Client: The target is mitochondrial methylmalonyl-CoA epimerase: MRRVVKAAALAAGATGLFSRVQTSVAIGRSFSTPQSQFQESSPVWKLGRLNHVAVAVPDLEKASSFYRDVLGAQVSEVVPLPEHGVSVVFVNLGNTKMELLHPLGSDSPITGFLQKNKAGGMHHVCIEVDNISAAVMDLKKKKIRSLSDEAKIGAHGKPVIFLHPKDCGGVLVELEQA

The starting minibinder is: SEAERLARRFRRLYRRYERGERSDDLKDEIDDFLDDAKRYMDRNDLPEDIGIPGEKVFGQYATLKEIREELQ

Co-folded model of the target and the binder:
């Protein structure tokens, strides 16, 4: 049984008196005192929203046309990212986005993925975090492997890190600093 | 760094192939590259089948592996 639950239960049982004095004595309710005392074990980082789902595609114009012309989505122009080895098209969904990825250059990192998935497929998900350094440290304690020792500047100009798919249920997870 | 050395080796091998070289020397040097790139990825826990944007070793490996299969 957890220590916190037992301590709370014992204290609650001992204080069976419902004196309204306790609530009424809290005159001038201090907003800093009770919360500070009870939150010293709070997490140092929090997960945020889904930033994007990345899809590797063998034909960027054909995939863009499907989202734009068949599904009616807002679709960006092609953005070349040679330092990352990909061209990107953004599909804006309002609450998140799709990123359509196509290889750029003979050494594109997604070449092998498309060799094994010739029609394309979902490549990774990107989830925002409020403190990527703290997240990386905490995940290492929990034995979740990252694919680099430190966060690196990603395609959006923000620090990012990828987690090993074997530790994430077979999904390539990217964390991005909000 | 080892990643930079692998990238330079990739460029030399890929250029030789593009110029039409199909020699046994090229095949052997590609095999050596593939072994070294695989060891690099394994040491760094990099899953070769997925690849991440910005990590070009994945593409260097995948491209030369396909070329090597064509050269048999």
């Amino acid at each position: 049984m957890r220590r916190v639950v037992k301590a709370a239960a014992l204290a609650a049982g001992a204080t069976g008196l419902f004196s309204r004095v306790q609530t009424s004595v809290a005159i001038g309710r201090s907003f800093s005192t009770p919360q500070s005392q009870f939150q010293e074990s709070s997490p140092v980082w929090k997960l945020g929203r889904l930033n994007h789902v990345a899809v590797a595609v063998p034909d960027l114009e054909k995939a863009s046309s499907f989202y734009r012309d068949v599904l009616g989505a807002q679709v960006s122009e092609v953005v070349p990212l040679p330092e990352h080895g990909v061209s990107v098209v953004f599909v804006n969904l309002g609450n998140t986005k799709m990123e359509l990825l196509h290889p750029l250059g003979s050494d594109s990192p997604i070449t092998g993925f498309l060799q094994k998935n010739k029609a394309g497929g979902m490549h990774h998900v990107c989830i925002e975090v409020d403190n990527i350094s703290a997240a990386v440290m905490d995940l290492k304690k929990k034995k979740i492997r990252s694919l680099s020792d430190e966060a690196k500047i990603g395609a959006h100009g923000k620090p990012v890190i990828f987690l090993h798919p074997k530790d994430c249920g077979g999904v390539l997870v990217e964390l991005e600093q909000a | 760094s080892e990643a930079e050395r692998l990238a330079r080796r990739f460029r030399r091998l890929y250029r030789r192939y593009e110029r039409g070289e199909r020699s046994d020397d090229l095949k052997d040097e590609i095999d050596d590259f593939l072994d070294d790139a695989k060891r690099y990825m394994d040491r760094n826990d990099l899953p070769e089948d997925i690849g991440i944007p910005g990590e070009k070793v994945f593409g260097q490996y995948a491209t030369l592996k396909e070329i090597r299969e064509e050269l048999q």

Where do they meet?

Consultant: A binder loop lies across the target's Leu147, Phe162, Pro165 and Leu172, while the first and third helices meet the stretch from Ser106 to Gln115. Every residue we discuss above position 72 is the target's; the rest are the binder's. All structures and binding outcomes here are predictions, with no measured affinities behind them. Each mutant is compared with the reference, the best design so far.

Client: Take isoleucine in place of Leu46, tryptophan in place of Ile52 and asparagine in place of Pro53. In the loop, Leu46 touches Leu147, Ile52 meets Leu147, Phe162 and Leu172, and Pro53 meets His124.

Consultant: This is predicted to weaken binding sharply, with no reliable pose. Tryptophan may overfill that hydrophobic patch, though any of the swaps could contribute.

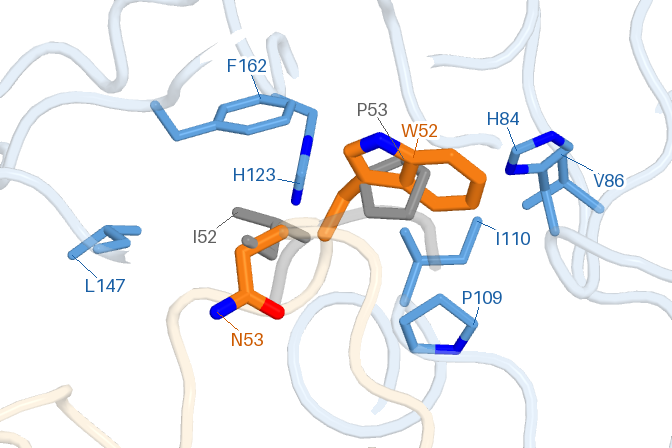
Tryptophan at 52 and asparagine at 53 near Leu147 and Phe162, with old side chains gray, new ones orange and target residues blue. Throughout, dashed lines are the polar contacts of just the one model drawn; a bond that most other predictions lack is treated as absent in the text.

Client: And glutamine in place of Glu55, which salt-bridges Lys152, with alanine in place of Gly59, which grazes Ser106 through Pro109?

Consultant: Expect a much weaker binder. Its placement is uncertain; perhaps the third helix has no room for a methyl there.

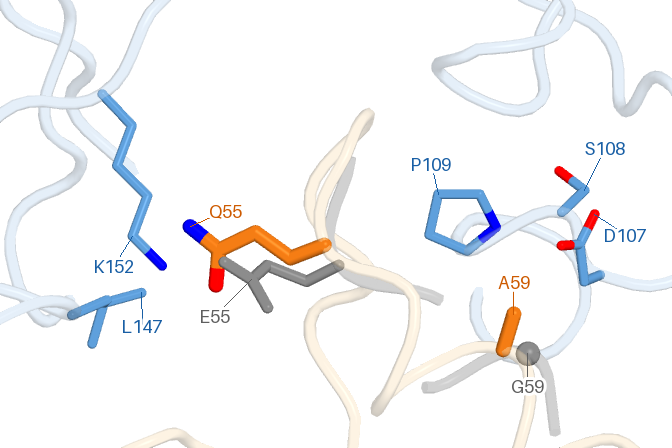
Alanine at 59 and glutamine at 55, with Pro109 and Lys152.

Client: What about leucine in place of Phe10, which rests on Ser106 and Asp107 from the first helix, and phenylalanine in place of Leu46, beside Leu147?

Consultant: Binding is predicted to weaken greatly. Without a trustworthy pose, I cannot separate the lost ring from the added bulk.

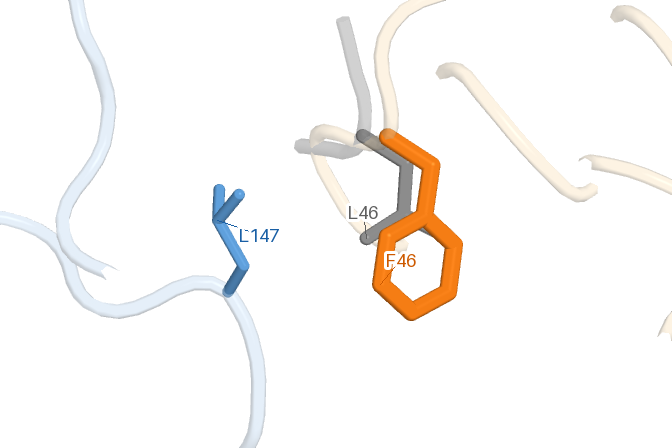
Phenylalanine at 46 beside Leu147, overlaid on the reference pose.

Client: Suppose we put lysine in place of Phe10, against Ser106 and Asp107, and phenylalanine in place of Asp49, against Lys116?

Consultant: That is expected to be a far weaker binder, with no dependable pose. Both mutants lacking Phe10 suffer, so its flat ring may matter, but neither isolates it.

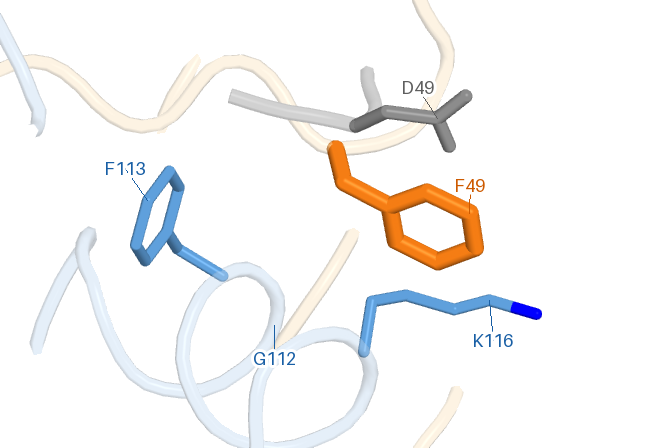
Phenylalanine at 49 near Phe113 and Lys116.

Client: How about threonine in place of Ile52, on the hydrophobic patch, and aspartate in place of Gly54, whose backbone hydrogen-bonds to His84's?

Consultant: The pair is predicted to weaken binding. The pose shifts, Thr52 meets His164 instead, and Asp54 holds nothing steadily. A hydroxyl probably suits the patch poorly, and the loop may need glycine's flexibility.

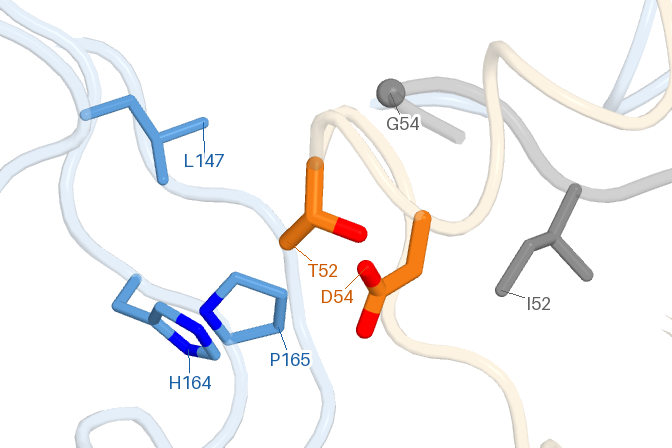
Threonine at 52 and aspartate at 54, with Leu147, His164 and Pro165, and the old binder overlaid on the new pose.

Client: Consider tyrosine in place of Gly51, tyrosine in place of Glu55 and glycine in place of Lys56. Gly51's backbone bonds to His123, Glu55 pairs with Lys152, and Lys56 reaches Asp107 and Pro82's backbone.

Consultant: It is expected to be a much weaker binder, and no convincing pose emerges. A ring at 51 may crowd the loop while glycine at 56 removes an anchor.

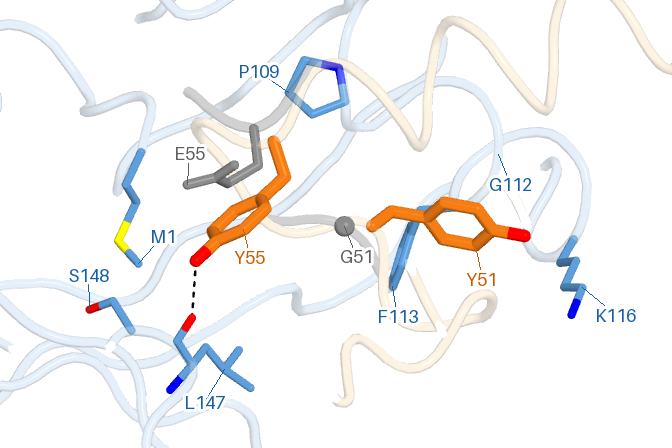
Tyrosines at 51 and 55, with Phe113, Lys116 and Leu147.

Client: What of isoleucine in place of Glu55, lysine in place of Thr63 and glycine in place of Glu66? The originals bond to Lys152, Ser106's backbone and Gln115, respectively.

Consultant: Predicted binding is about unchanged, and the reference stays. Ile55 brushes Pro109, Lys63 leans on Ser106, and Gly66 loses hold. Those three bonds seem dispensable here, which casts suspicion on the swaps that accompanied earlier Glu55 changes.

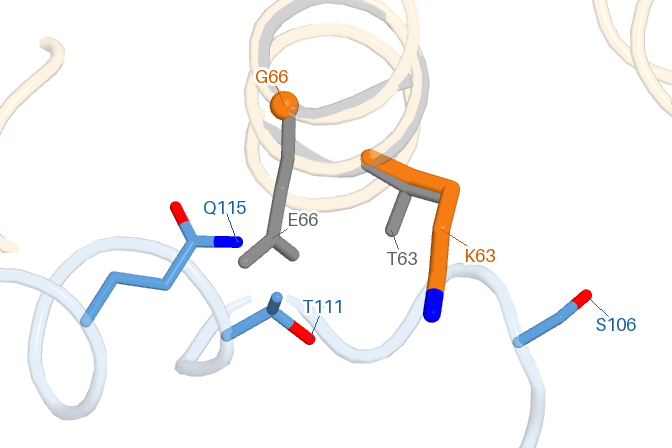
Lysine at 63 and glycine at 66, with Ser106 and Gln115.

Client: Then phenylalanine in place of Ile52, on the patch, and asparagine in place of Ala62, which touches Thr111 and bonds through its backbone to Gln115?

Consultant: These are predicted to weaken binding. Phe52 misses Leu172, Asn62 only skims Gly112, and Ile50 loses its backbone bond to His123. The larger side chains may lift the binder.

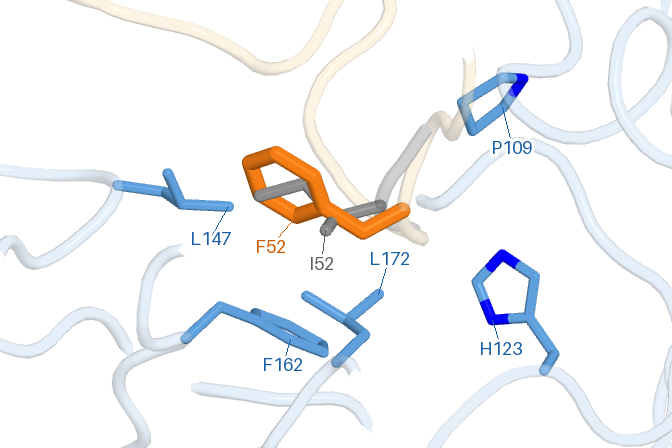
Phenylalanine at 52, with Leu147, Phe162 and Leu172.

Client: And aspartate in place of Tyr14, which touches Ser106, tyrosine in place of Glu55, Lys152's partner, and leucine in place of Gly59, close to Pro109?

Consultant: A far weaker binder is expected, with no credible pose. This fits tight space at 59, although a new negative charge near Asp107 could also hurt.

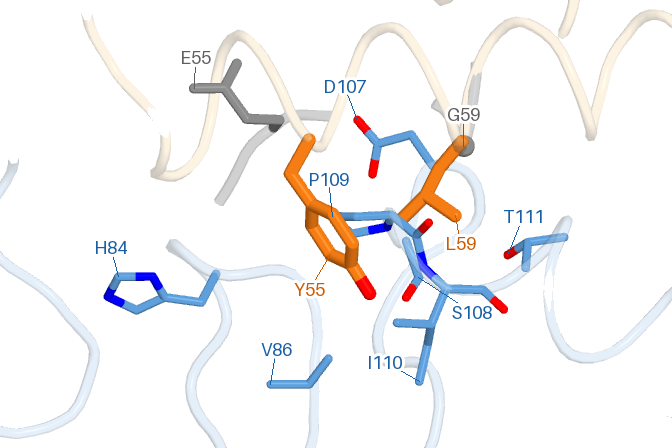
Tyrosine at 55 and leucine at 59 near Asp107 and Pro109, overlaid on the reference pose.

Client: How does glutamate in place of Lys56, by Pro82 and Asp107, fare with lysine in place of Ala62, on Thr111?

Consultant: They are predicted to weaken binding severely, leaving the pose unresolved. Glu83 and Asp107 would plausibly repel glutamate, and lysine may be too long at 62.

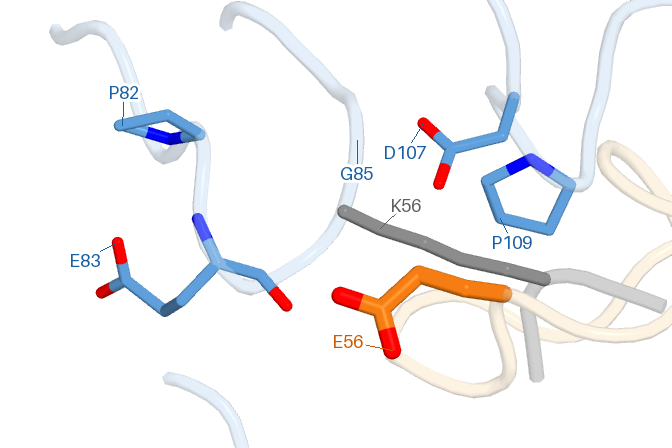
Glutamate at 56 near Pro82, Glu83 and Asp107.

Client: What about serine in place of Pro47, which touches Leu147, His164 and Pro165, and alanine in place of Ile50, which touches His123, Pro165 and Leu172?

Consultant: The mutant is expected to be a weaker binder. Ser47 makes no lasting contact, and Ala50 keeps only the backbone bond to His123. Lost nonpolar packing is the likely cost.

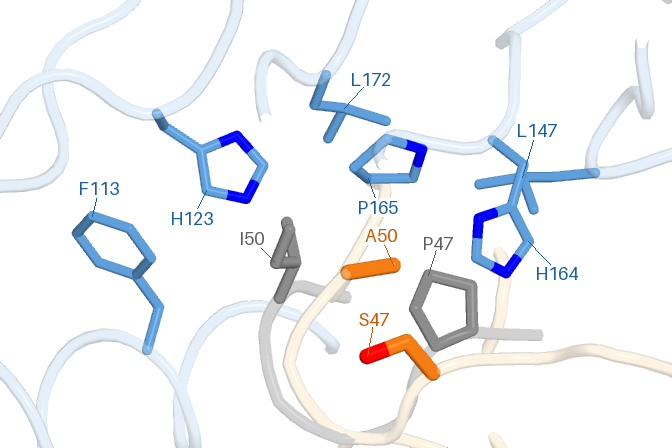
Alanine at 50 and serine at 47, with His123, Pro165 and Leu172.

Client: Take tryptophan in place of Asp49, asparagine in place of Phe58 and arginine in place of Lys65. Asp49 touches Lys116, Phe58 rests on Pro109, and Lys65 has no steady partner.

Consultant: This is predicted to strengthen binding and becomes the reference. Trp49 spans Lys116 and Pro165, Arg65 hydrogen-bonds to Gln115, and Gly51 gains a backbone bond to Pro109, which Asn58 hardly touches. These gains apparently outweigh losses that include the Lys152 salt bridge, though no single swap can be credited.

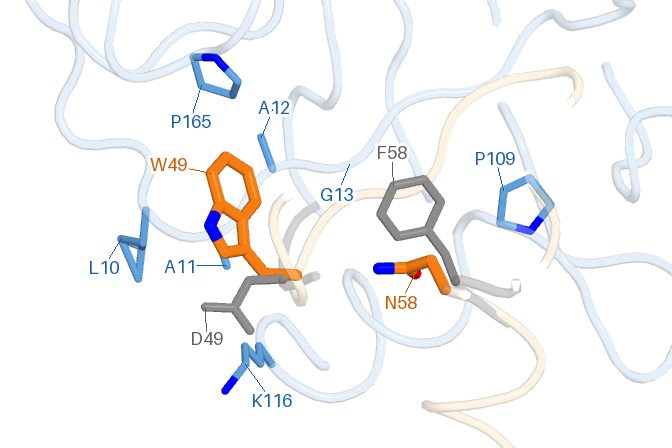
Tryptophan at 49 and asparagine at 58, with Pro109, Lys116 and Pro165.

Client: From there, valine in place of Ile52, now on Leu147 and Phe162, and arginine in place of Lys56, now just grazing Glu83 and Asp107?

Consultant: A stronger binder is expected, and both swaps carry forward. Val52 regains Leu172, while Arg56 salt-bridges Asp107 and bonds to the backbones of Pro82 and Glu83. Valine probably seats more snugly, and arginine can donate several hydrogen bonds at once.

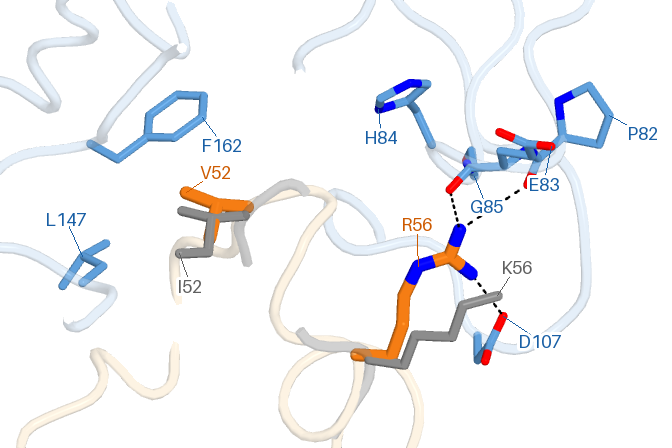
Valine at 52 and arginine at 56, with Glu83, Asp107, Leu147 and Phe162.

Client: And asparagine in place of Arg22, a loop residue with no steady target contact, plus asparagine in place of Thr63, bonded to Ser106's backbone?

Consultant: Together they are predicted to weaken binding. Asn22 stays unengaged, Asn63 keeps the bond, and Pro53 slips off His84. The contacts offer little explanation.

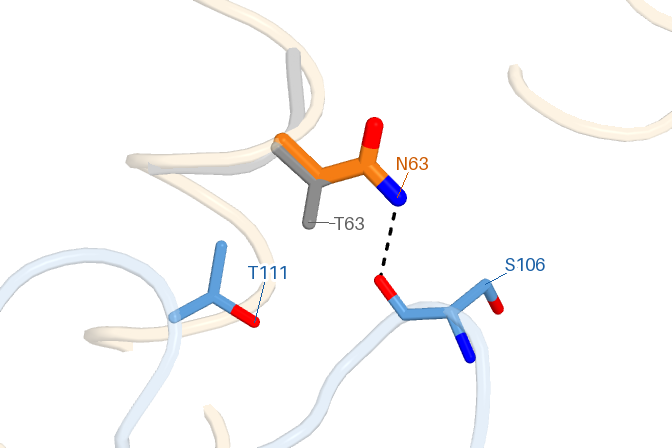
Asparagine at 63, with Ser106 and Thr111.

Client: What if asparagine in place of Arg22 comes with valine in place of Ile50, which now touches Phe113, His123 and Leu172?

Consultant: That is predicted to strengthen binding, making it the reference. Val50 moves to Pro165 and Pro47 gives up its old contacts, while binder Asp45 salt-bridges Lys166 and Asn44's backbone bonds to His164. The smaller side chain may let the loop resettle. Since Asn22 appears in both mutants, Asn63 looks like the earlier liability.

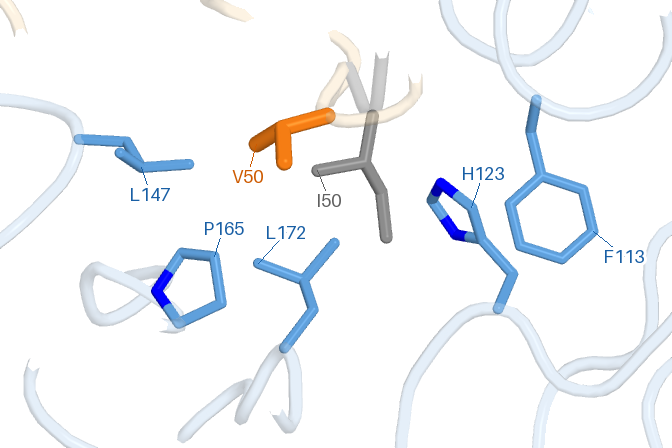
Valine at 50, with Phe113, His123, Pro165 and Leu172.

Client: Consider glutamine in place of Asp45, valine in place of Leu46 and glutamine in place of Glu66. Asp45 now pairs with Arg145 and Lys166, Leu46 touches His164, and Glu66 bonds to Gln115.

Consultant: Expect a weaker binder. Gln45 keeps only a backbone bond to His164, and Val46 and Gln66 scarcely reach their partners. Losing the negative charge beside two basic residues is a likely cause.

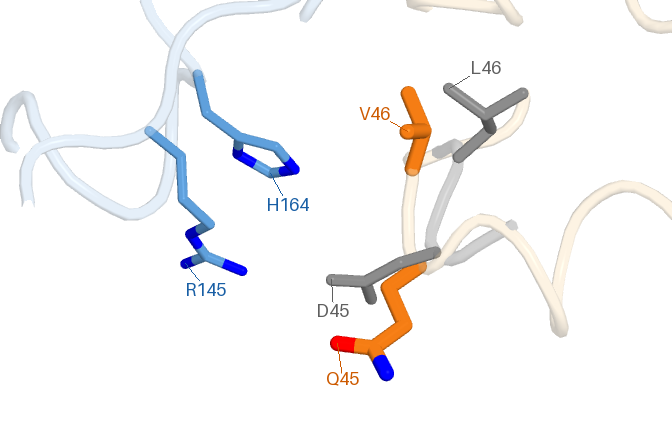
Glutamine at 45 and valine at 46, with Arg145 and His164, and the old binder overlaid on the new pose.

Client: And methionine in place of Leu46, on His164, with methionine in place of Arg65 and aspartate in place of Glu66, both bonded to Gln115?

Consultant: This is predicted to weaken binding. Met46 turns to Leu147, Met65 lets go, and Asp66 keeps its bond. Asn44 and Gly51 lose their backbone bonds, suggesting a displaced loop.

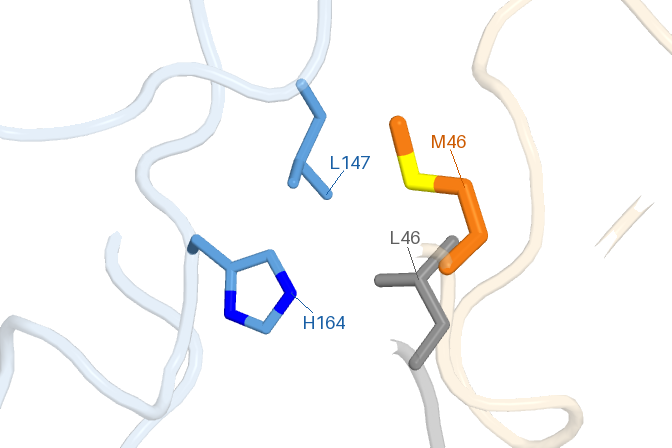
Methionine at 46, with Leu147 and His164.

Client: Which design is best overall?

Consultant: The one with Asn22, Trp49, Val50, Val52, Arg56, Asn58 and Arg65. It has a confidently modelled interface and is expected to be a far stronger binder than the start: SEAERLARRFRRLYRRYERGENSDDLKDEIDDFLDDAKRYMDRNDLPEWVGVPGERVNGQYATLREIREELQ

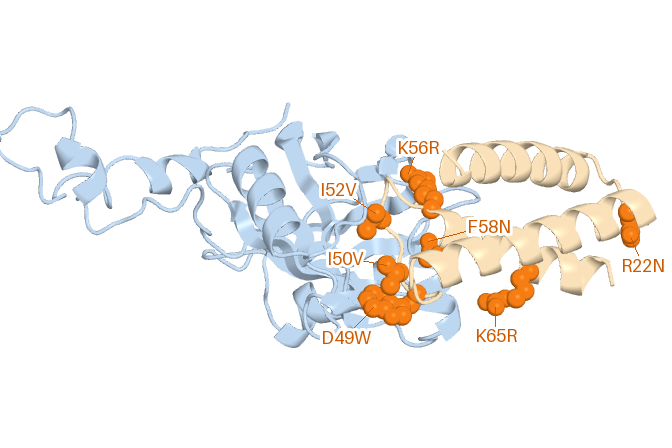
The final complex, target pale blue and binder pale orange, with changed side chains as orange spheres.

Client: So what does this target want?

Consultant: The predictions favor a closely fitted hydrophobic loop flanked by complementary charges. Trp49 ends up covering Phe113, His123, Pro165 and Leu172, with compact valines at 50, on Pro165, and 52, on Leu147, Phe162 and Leu172. Asp45 answers Arg145 and Lys166, binder Glu48 pairs with Lys116, and Arg56 meets Asp107 and nearby backbone. Arg65 and Glu66 hydrogen-bond to Gln115, while the rings of Phe10 and Tyr14 rest on Ser106.

Since the swaps come in groups, the cautions are inferences. The predictions favor keeping Leu46, Ala62 and the glycines at 51, 54 and 59, and avoiding aromatic or polar side chains at 52, a neutral residue at 45 and an acid at 56.